# Side-chain replacements in a minibinder against a Klebsiella LysR family regulator

The starting design was a helical minibinder of 92 residues, modelled against a LysR family transcriptional regulator from Klebsiella pneumoniae. The target sequence may represent only one domain of that protein.

Target: MNNALYNQIRIFQSIAREGNISAAARKLEITPPSVSNALRLLEEHIGHPLFVRTTRRIELTETGQQLLEQTAAAVETLEKSLEIIRGPEIRSPPGQ

Starting design: MKEAKKLLKKLEKAIDNNSKSVVSVMYDLWDELNAEVPDKRDPAFLKVNKAFEKVHTAKKKMKNPEDFKKVVKLAKNYLKAAEDLVKELEAQ

The binder sat on the target mainly through its second and third helices. On helix 2, Tyr27 lay against target Ser22, Arg26 and Pro32, Trp30 covered target Ile21, Pro32, Pro33 and Ser36, and Asp31 hydrogen-bonded to target Ser22. On helix 3, Asn49, Phe52, Glu53 and His56 lined the target's stretch from Ile30 to Pro33.

All structures and changes in binding described here came from computation, not experiment. Each round made one or more replacements in the template, the best design up to that point, and was judged against it.

## 1. Position 49

Glutamine in place of Asn49, on binder helix 3, was expected to hurt binding. Both amides rested on target Pro33, so the longer side chain found no new partner. The contacts did not explain the decline, and Asn49 stayed.

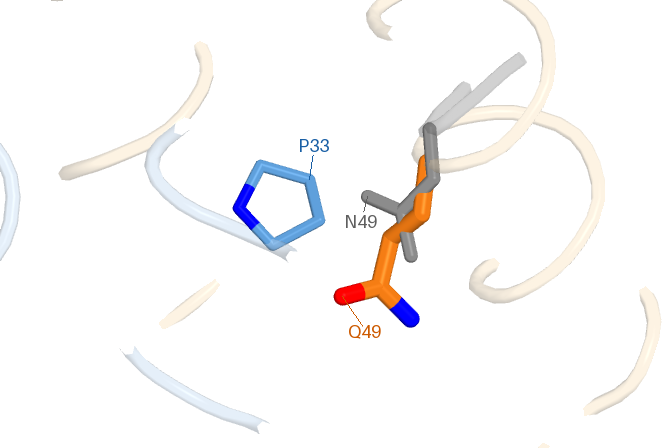
Glutamine in place of binder Asn49 beside target Pro33, with the old side chain gray, the new one orange and target residues blue. The close-ups each come from a single predicted structure, whose polar contacts are dashed; the text follows the consensus of the predictions, so the two can differ.

## 2. Position 49

Methionine in place of Asn49 was expected to hurt severely. Asparagine had touched target Pro33, whereas the variant could not be placed on the target with confidence. Together with the glutamine result, this suggested little tolerance for a longer side chain here, and the template was unchanged.

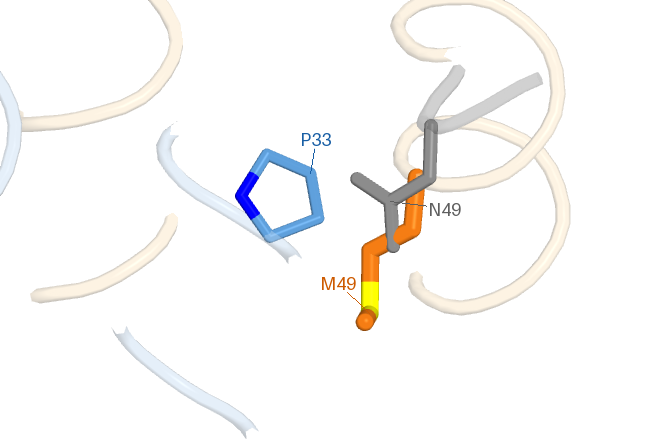
Methionine in place of binder Asn49, with target Pro33.

## 3. Positions 34 and 56

Phenylalanine in place of Asn34 and tryptophan in place of His56 were together expected to help. On helix 2, Asn34 had only grazed target Ile21 and Ser36, while phenylalanine packed against both. On helix 3, tryptophan kept histidine's contacts with target Ile30 and Thr31 but offered a broader ring. Greater burial of nonpolar surface was a plausible cause, although neither replacement was tested alone. Both entered the template.

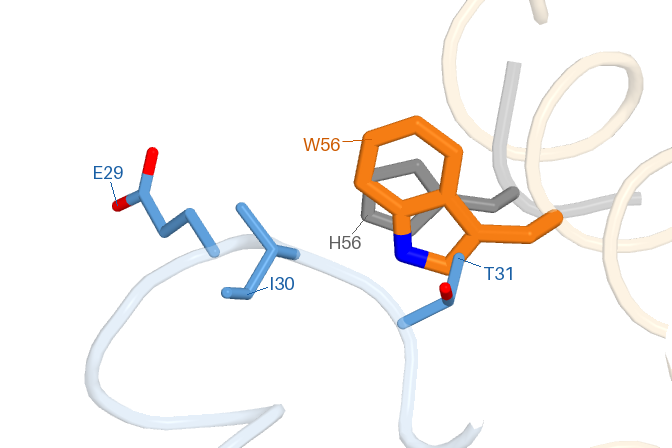
Tryptophan in place of binder His56, with target Glu29, Ile30 and Thr31.

## 4. Position 52

With tryptophan in place of Phe52, on helix 3, predicted binding was about the same. The larger ring retained target Thr31 and Pro32 and also reached Pro33. Elsewhere, binder Ser24 and Asp28 picked up polar contacts with target Arg26, but binder Arg41 came near the like-charged target Arg40. These effects may have offset one another, and Phe52 was kept.

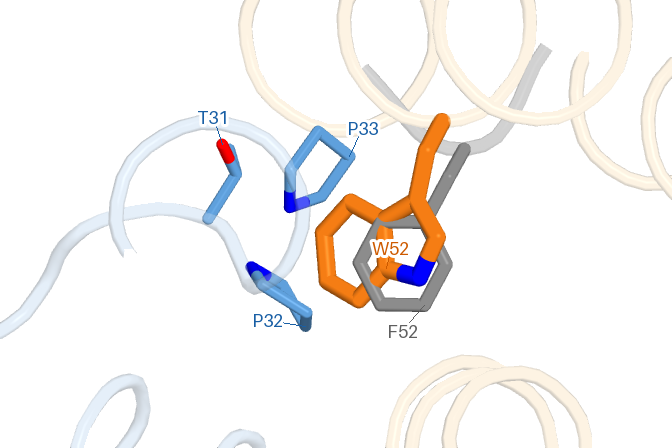
Tryptophan in place of binder Phe52, with target Thr31, Pro32 and Pro33.

## 5. Position 31

Glutamate in place of Asp31, on helix 2, was expected to help. Aspartate had engaged only target Ser22. Glutamate preserved those hydrogen bonds, added one to the backbone of target Ile21 and lay against target Asn20. Its extra methylene probably let it reach further along the start of this target helix, where backbone amides can welcome a carboxylate. Binder Ser24 and Tyr27 also gained contacts, and Glu31 was carried forward.

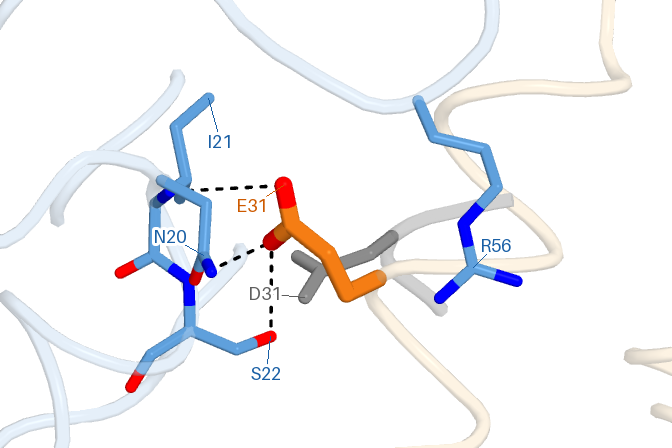
Glutamate in place of binder Asp31, with target Asn20, Ile21, Ser22 and Arg56.

## 6. Positions 24, 30 and 52

Threonine in place of Ser24, arginine in place of Trp30 and histidine in place of Phe52 were expected to hurt greatly. In the template, Ser24 had made a backbone hydrogen bond with target Arg26, and the two aromatic residues had shared the surface around target Pro32. The variant gave no reliable bound arrangement. Putting charged or polar groups over that largely nonpolar patch was a likely cause, but the replacements could not be separated. None was kept.

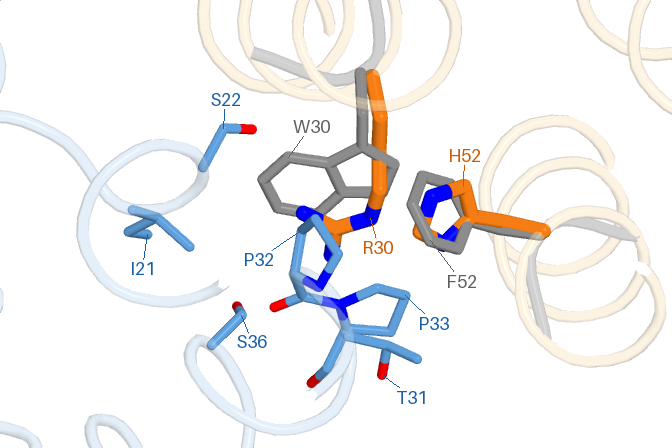
Arginine and histidine in place of binder Trp30 and Phe52, with the variant laid onto the earlier pose beside target Ile21, Ser22, Thr31, Pro32, Pro33 and Ser36.

## 7. Position 40

Leucine in place of Lys40, in the loop after helix 2, was expected to make little difference. Lysine had no stable partner. Leucine leaned on target Arg53, and binder Val37 and Pro38 formed backbone hydrogen bonds with the same arginine. These additions brought no clear predicted benefit, so the template retained Lys40.

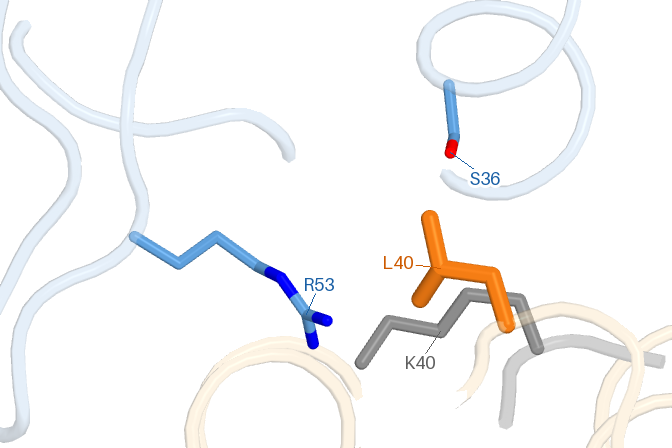
Leucine in place of binder Lys40, with target Ser36 and Arg53.

## 8. Position 27

A large loss of binding was predicted for aspartate in place of Tyr27, on helix 2. Tyrosine had packed against target Ser22, Ala25, Arg26 and Pro32 and hydrogen-bonded to the backbone of target Ile30. Aspartate hardly reached this surface, and binder Ser24 and Asp28 lost their links to target Arg26. A short, charged side chain apparently could not fill the space of the ring, so Tyr27 remained.

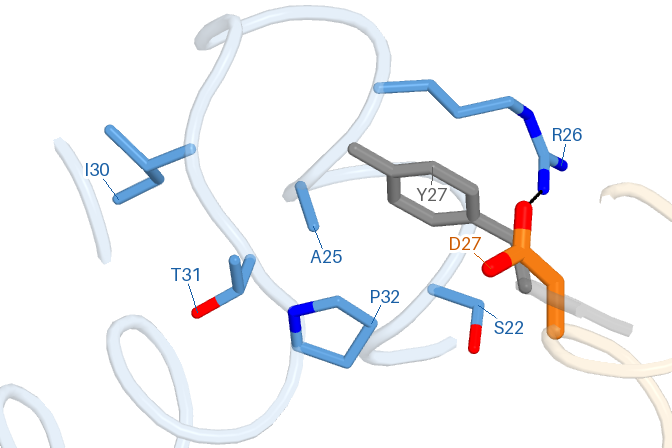
Aspartate in place of binder Tyr27, with target Ser22, Ala25, Arg26, Ile30, Thr31 and Pro32.

## 9. Positions 28, 31 and 40

Asparagine in place of Asp28, aspartate in place of Glu31 and arginine in place of Lys40 were expected to hurt. Neutralizing position 28 removed its salt bridge to target Arg26. The shorter acid at 31 kept target Ser22 but lost Asn20 and Ile21, reversing the change of round 5. Arg40 of the binder brought positive charge near target Arg53. Any of these could have contributed, and all were discarded.

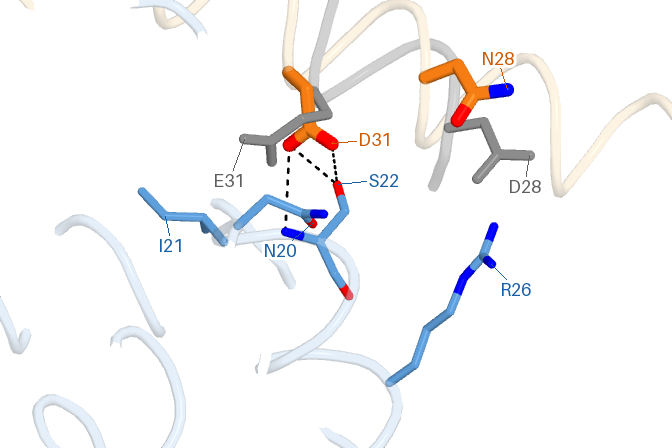
Aspartate and asparagine in place of binder Glu31 and Asp28, with target Asn20, Ile21, Ser22 and Arg26.

## 10. Position 31

Histidine in place of Glu31 was expected neither to help nor to hurt appreciably. It touched only target Asn20, giving up glutamate's hydrogen bonds to Ile21 and Ser22. Meanwhile, binder Ala35 met target Arg56, and binder Glu36 formed a salt bridge with it. Those contacts may have compensated, which suggested that glutamate's hydrogen bonds were not indispensable. Glu31 stayed in the template.

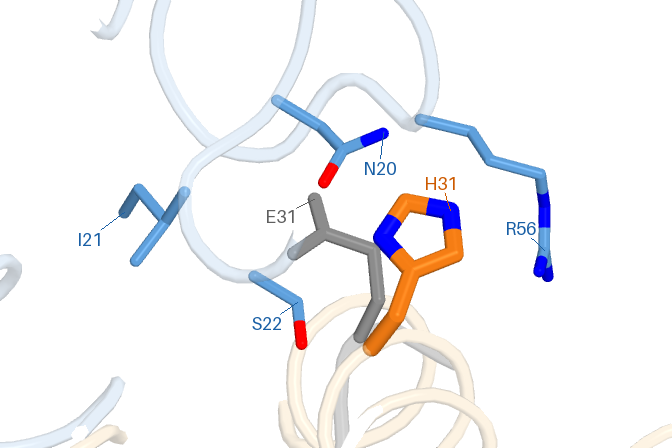
Histidine in place of binder Glu31, with target Asn20, Ile21, Ser22 and Arg56.

## 11. Positions 24, 27 and 40

Aspartate in place of Ser24, phenylalanine in place of Tyr27 and leucine in place of Lys40 were jointly expected to help. Asp24 kept the backbone hydrogen bond with target Arg26 and added a salt bridge. Phe27 preserved tyrosine's packing without the hydrogen bond to target Ile30. Leu40 again lay on target Arg53, and binder Phe34 reached target Ile58.

Leucine alone had changed little in round 7, so the gain probably involved position 24, position 27 or the combination. All three replacements joined the template.

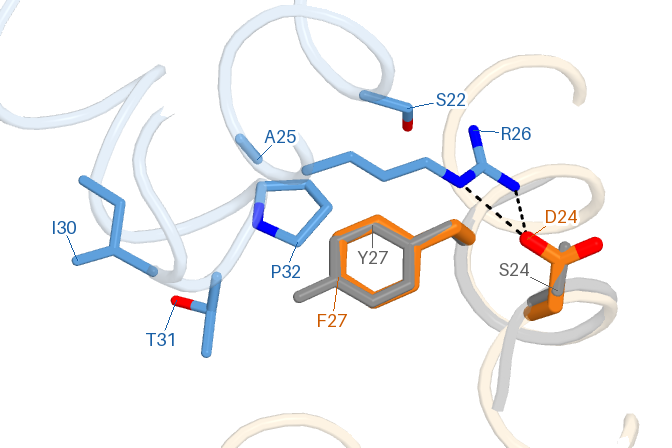
Phenylalanine and aspartate in place of binder Tyr27 and Ser24, with target Ser22, Ala25, Arg26, Ile30, Thr31 and Pro32.

## 12. Positions 24 and 27

Proline in place of Asp24, combined with methionine in place of Phe27, was expected to hurt badly. Proline, which has neither a charge nor a backbone amide hydrogen, lost hold of target Arg26. Methionine retained only target Pro32 from the ring's former partners. The salt bridge from binder Asp28 also disappeared. This part of helix 2 appeared to have loosened, though neither replacement could be singled out, and the template stood.

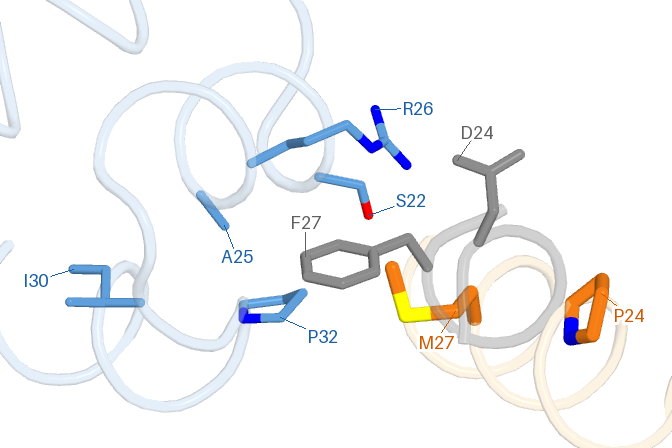
Methionine and proline in place of binder Phe27 and Asp24, with target Ser22, Ala25, Arg26, Ile30 and Pro32.

## 13. Positions 27, 30 and 31

Weaker binding was predicted for tyrosine in place of Phe27, tyrosine in place of Trp30 and aspartate in place of Glu31. Tyr30 touched the same target residues as tryptophan, but Tyr27 packed only on target Arg26 and Pro32, and Asp31 again fell short of target Asn20 and Ile21. Binder Asp24 and Asp28 both lost their salt bridges to target Arg26. The shorter acid had already fared less well than glutamate, but the share due to each tyrosine was unknown. The variant was set aside.

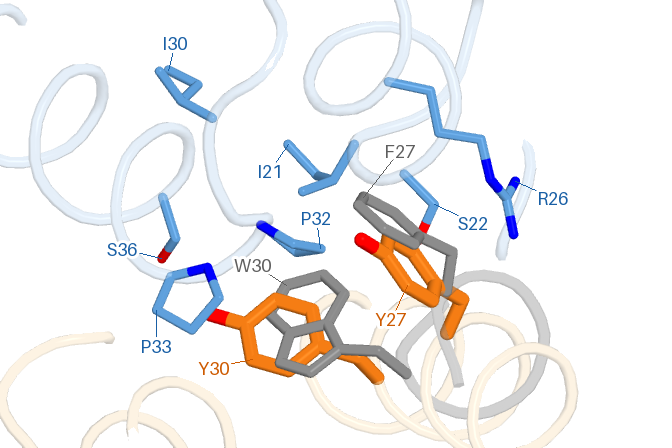
Tyrosines in place of binder Trp30 and Phe27, with target Ile21, Ser22, Arg26, Ile30, Pro32, Pro33 and Ser36.

## 14. Positions 27 and 35

Valine in place of both Phe27 and Ala35, on helix 2, was expected to hurt markedly. Val35 packed on target Thr54 and Thr55, where alanine had made only glancing contact. Val27, however, merely brushed target Ser22, and binder Asp24 and Asp28 again let go of target Arg26. The result fitted the other losses of the ring at position 27, although a contribution from Val35 could not be excluded. Neither was adopted.

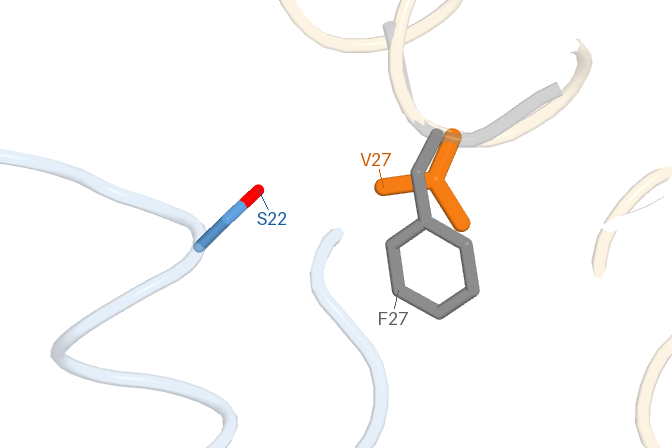
Valine in place of binder Phe27 near target Ser22, with the old binder laid onto the new pose.

## 15. Positions 10, 34 and 36

Arginine in place of Lys10, glutamate in place of Phe34 and lysine in place of Glu36 were expected to hurt. Binder positions 10, on helix 1, and 36, on helix 2, had no lasting target contact before or after. Glu34 formed a salt bridge with target Arg53 but abandoned the ring's packing on target Ile21 and Ile58. Binder Val37 and Pro38 also lost their backbone hydrogen bonds with that arginine. An ion pair was probably a poor exchange for this packing, although position 34 was not isolated. The template was retained.

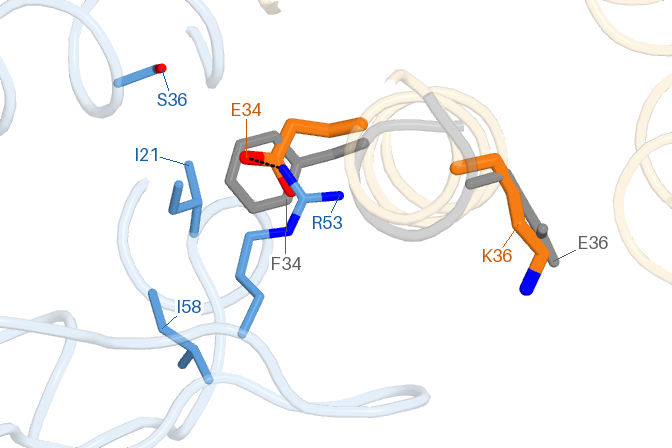
Glutamate and lysine in place of binder Phe34 and Glu36, with target Ile21, Ser36, Arg53 and Ile58.

## 16. Positions 28, 31 and 56

Tyrosine in place of both Asp28 and Glu31, with histidine in place of Trp56, was expected to hurt substantially. Tyr28 found no partner, and neither it nor binder Asp24 held target Arg26. Tyr31 packed on target Ile21, Ser22 and Pro32 but made none of glutamate's hydrogen bonds. His56 touched only target Thr31, whereas tryptophan had also covered Glu29 and Ile30. The losses were too widespread to assign to one replacement, and none was retained.

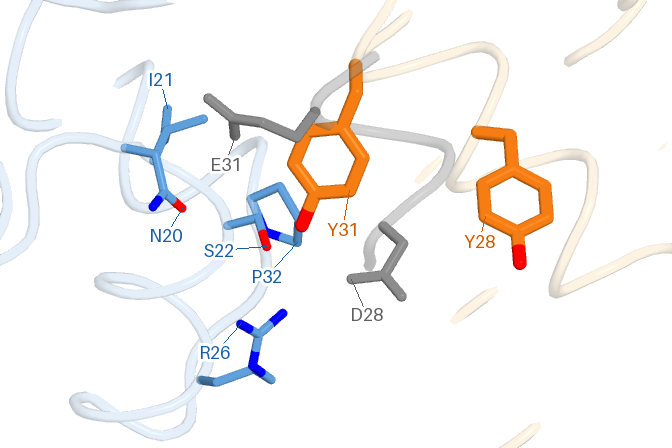
Tyrosines in place of binder Glu31 and Asp28, with target Asn20, Ile21, Ser22, Arg26 and Pro32.

## The best design

The template from round 11 was the best overall. It differed from the start by Asp24, Phe27, Glu31, Phe34, Leu40 and Trp56. It was predicted to bind far better than the starting design, and its interface was modelled with confidence.

Final design: MKEAKKLLKKLEKAIDNNSKSVVDVMFDLWEELFAEVPDLRDPAFLKVNKAFEKVWTAKKKMKNPEDFKKVVKLAKNYLKAAEDLVKELEAQ

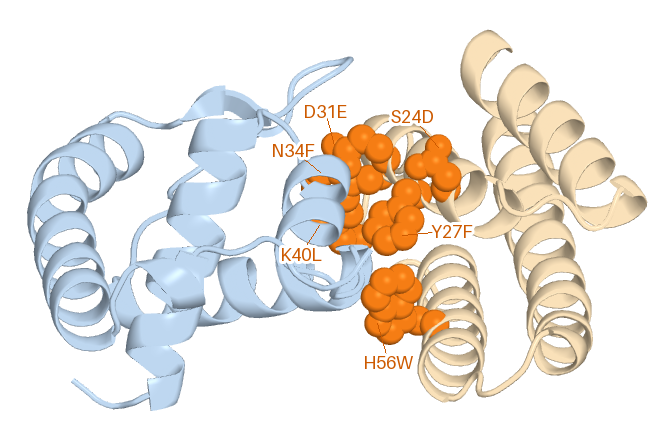
The whole final complex, with the target pale blue, the binder pale orange and side chains that differ from the start shown as orange spheres.

## What the predictions favored

The predictions favored a core of aromatic binder side chains over the target's isoleucines and prolines. Position 27 had the strongest support: phenylalanine or tyrosine fitted between target Ser22, Ala25, Arg26 and Pro32, while every variant without a ring there fared far worse. Trp30 and Phe52 covered the area around target Pro32 and Pro33, with tryptophan also tolerated at 52. Phe34 lay on target Ile21 and Ile58, and Trp56 on target Glu29 to Thr31, although the evidence for those two came from combined replacements.

Around this core, the favored design placed acids at 24 and 28 against target Arg26, and glutamate at 31 against target Asn20 to Ser22. At 31, histidine did about as well and aspartate less well. Binder Glu53 hydrogen-bonded to target Thr31 and Ser34 but was never varied. The loop carrying Leu40 rested on target Arg53, with no clear benefit from the leucine alone.

The predictions argued against lengthening Asn49 or removing the ring at 27. More tentatively, they argued against putting charged or polar residues in place of the other aromatics, removing the acids facing target Arg26, or bringing positive charge close to target Arg53.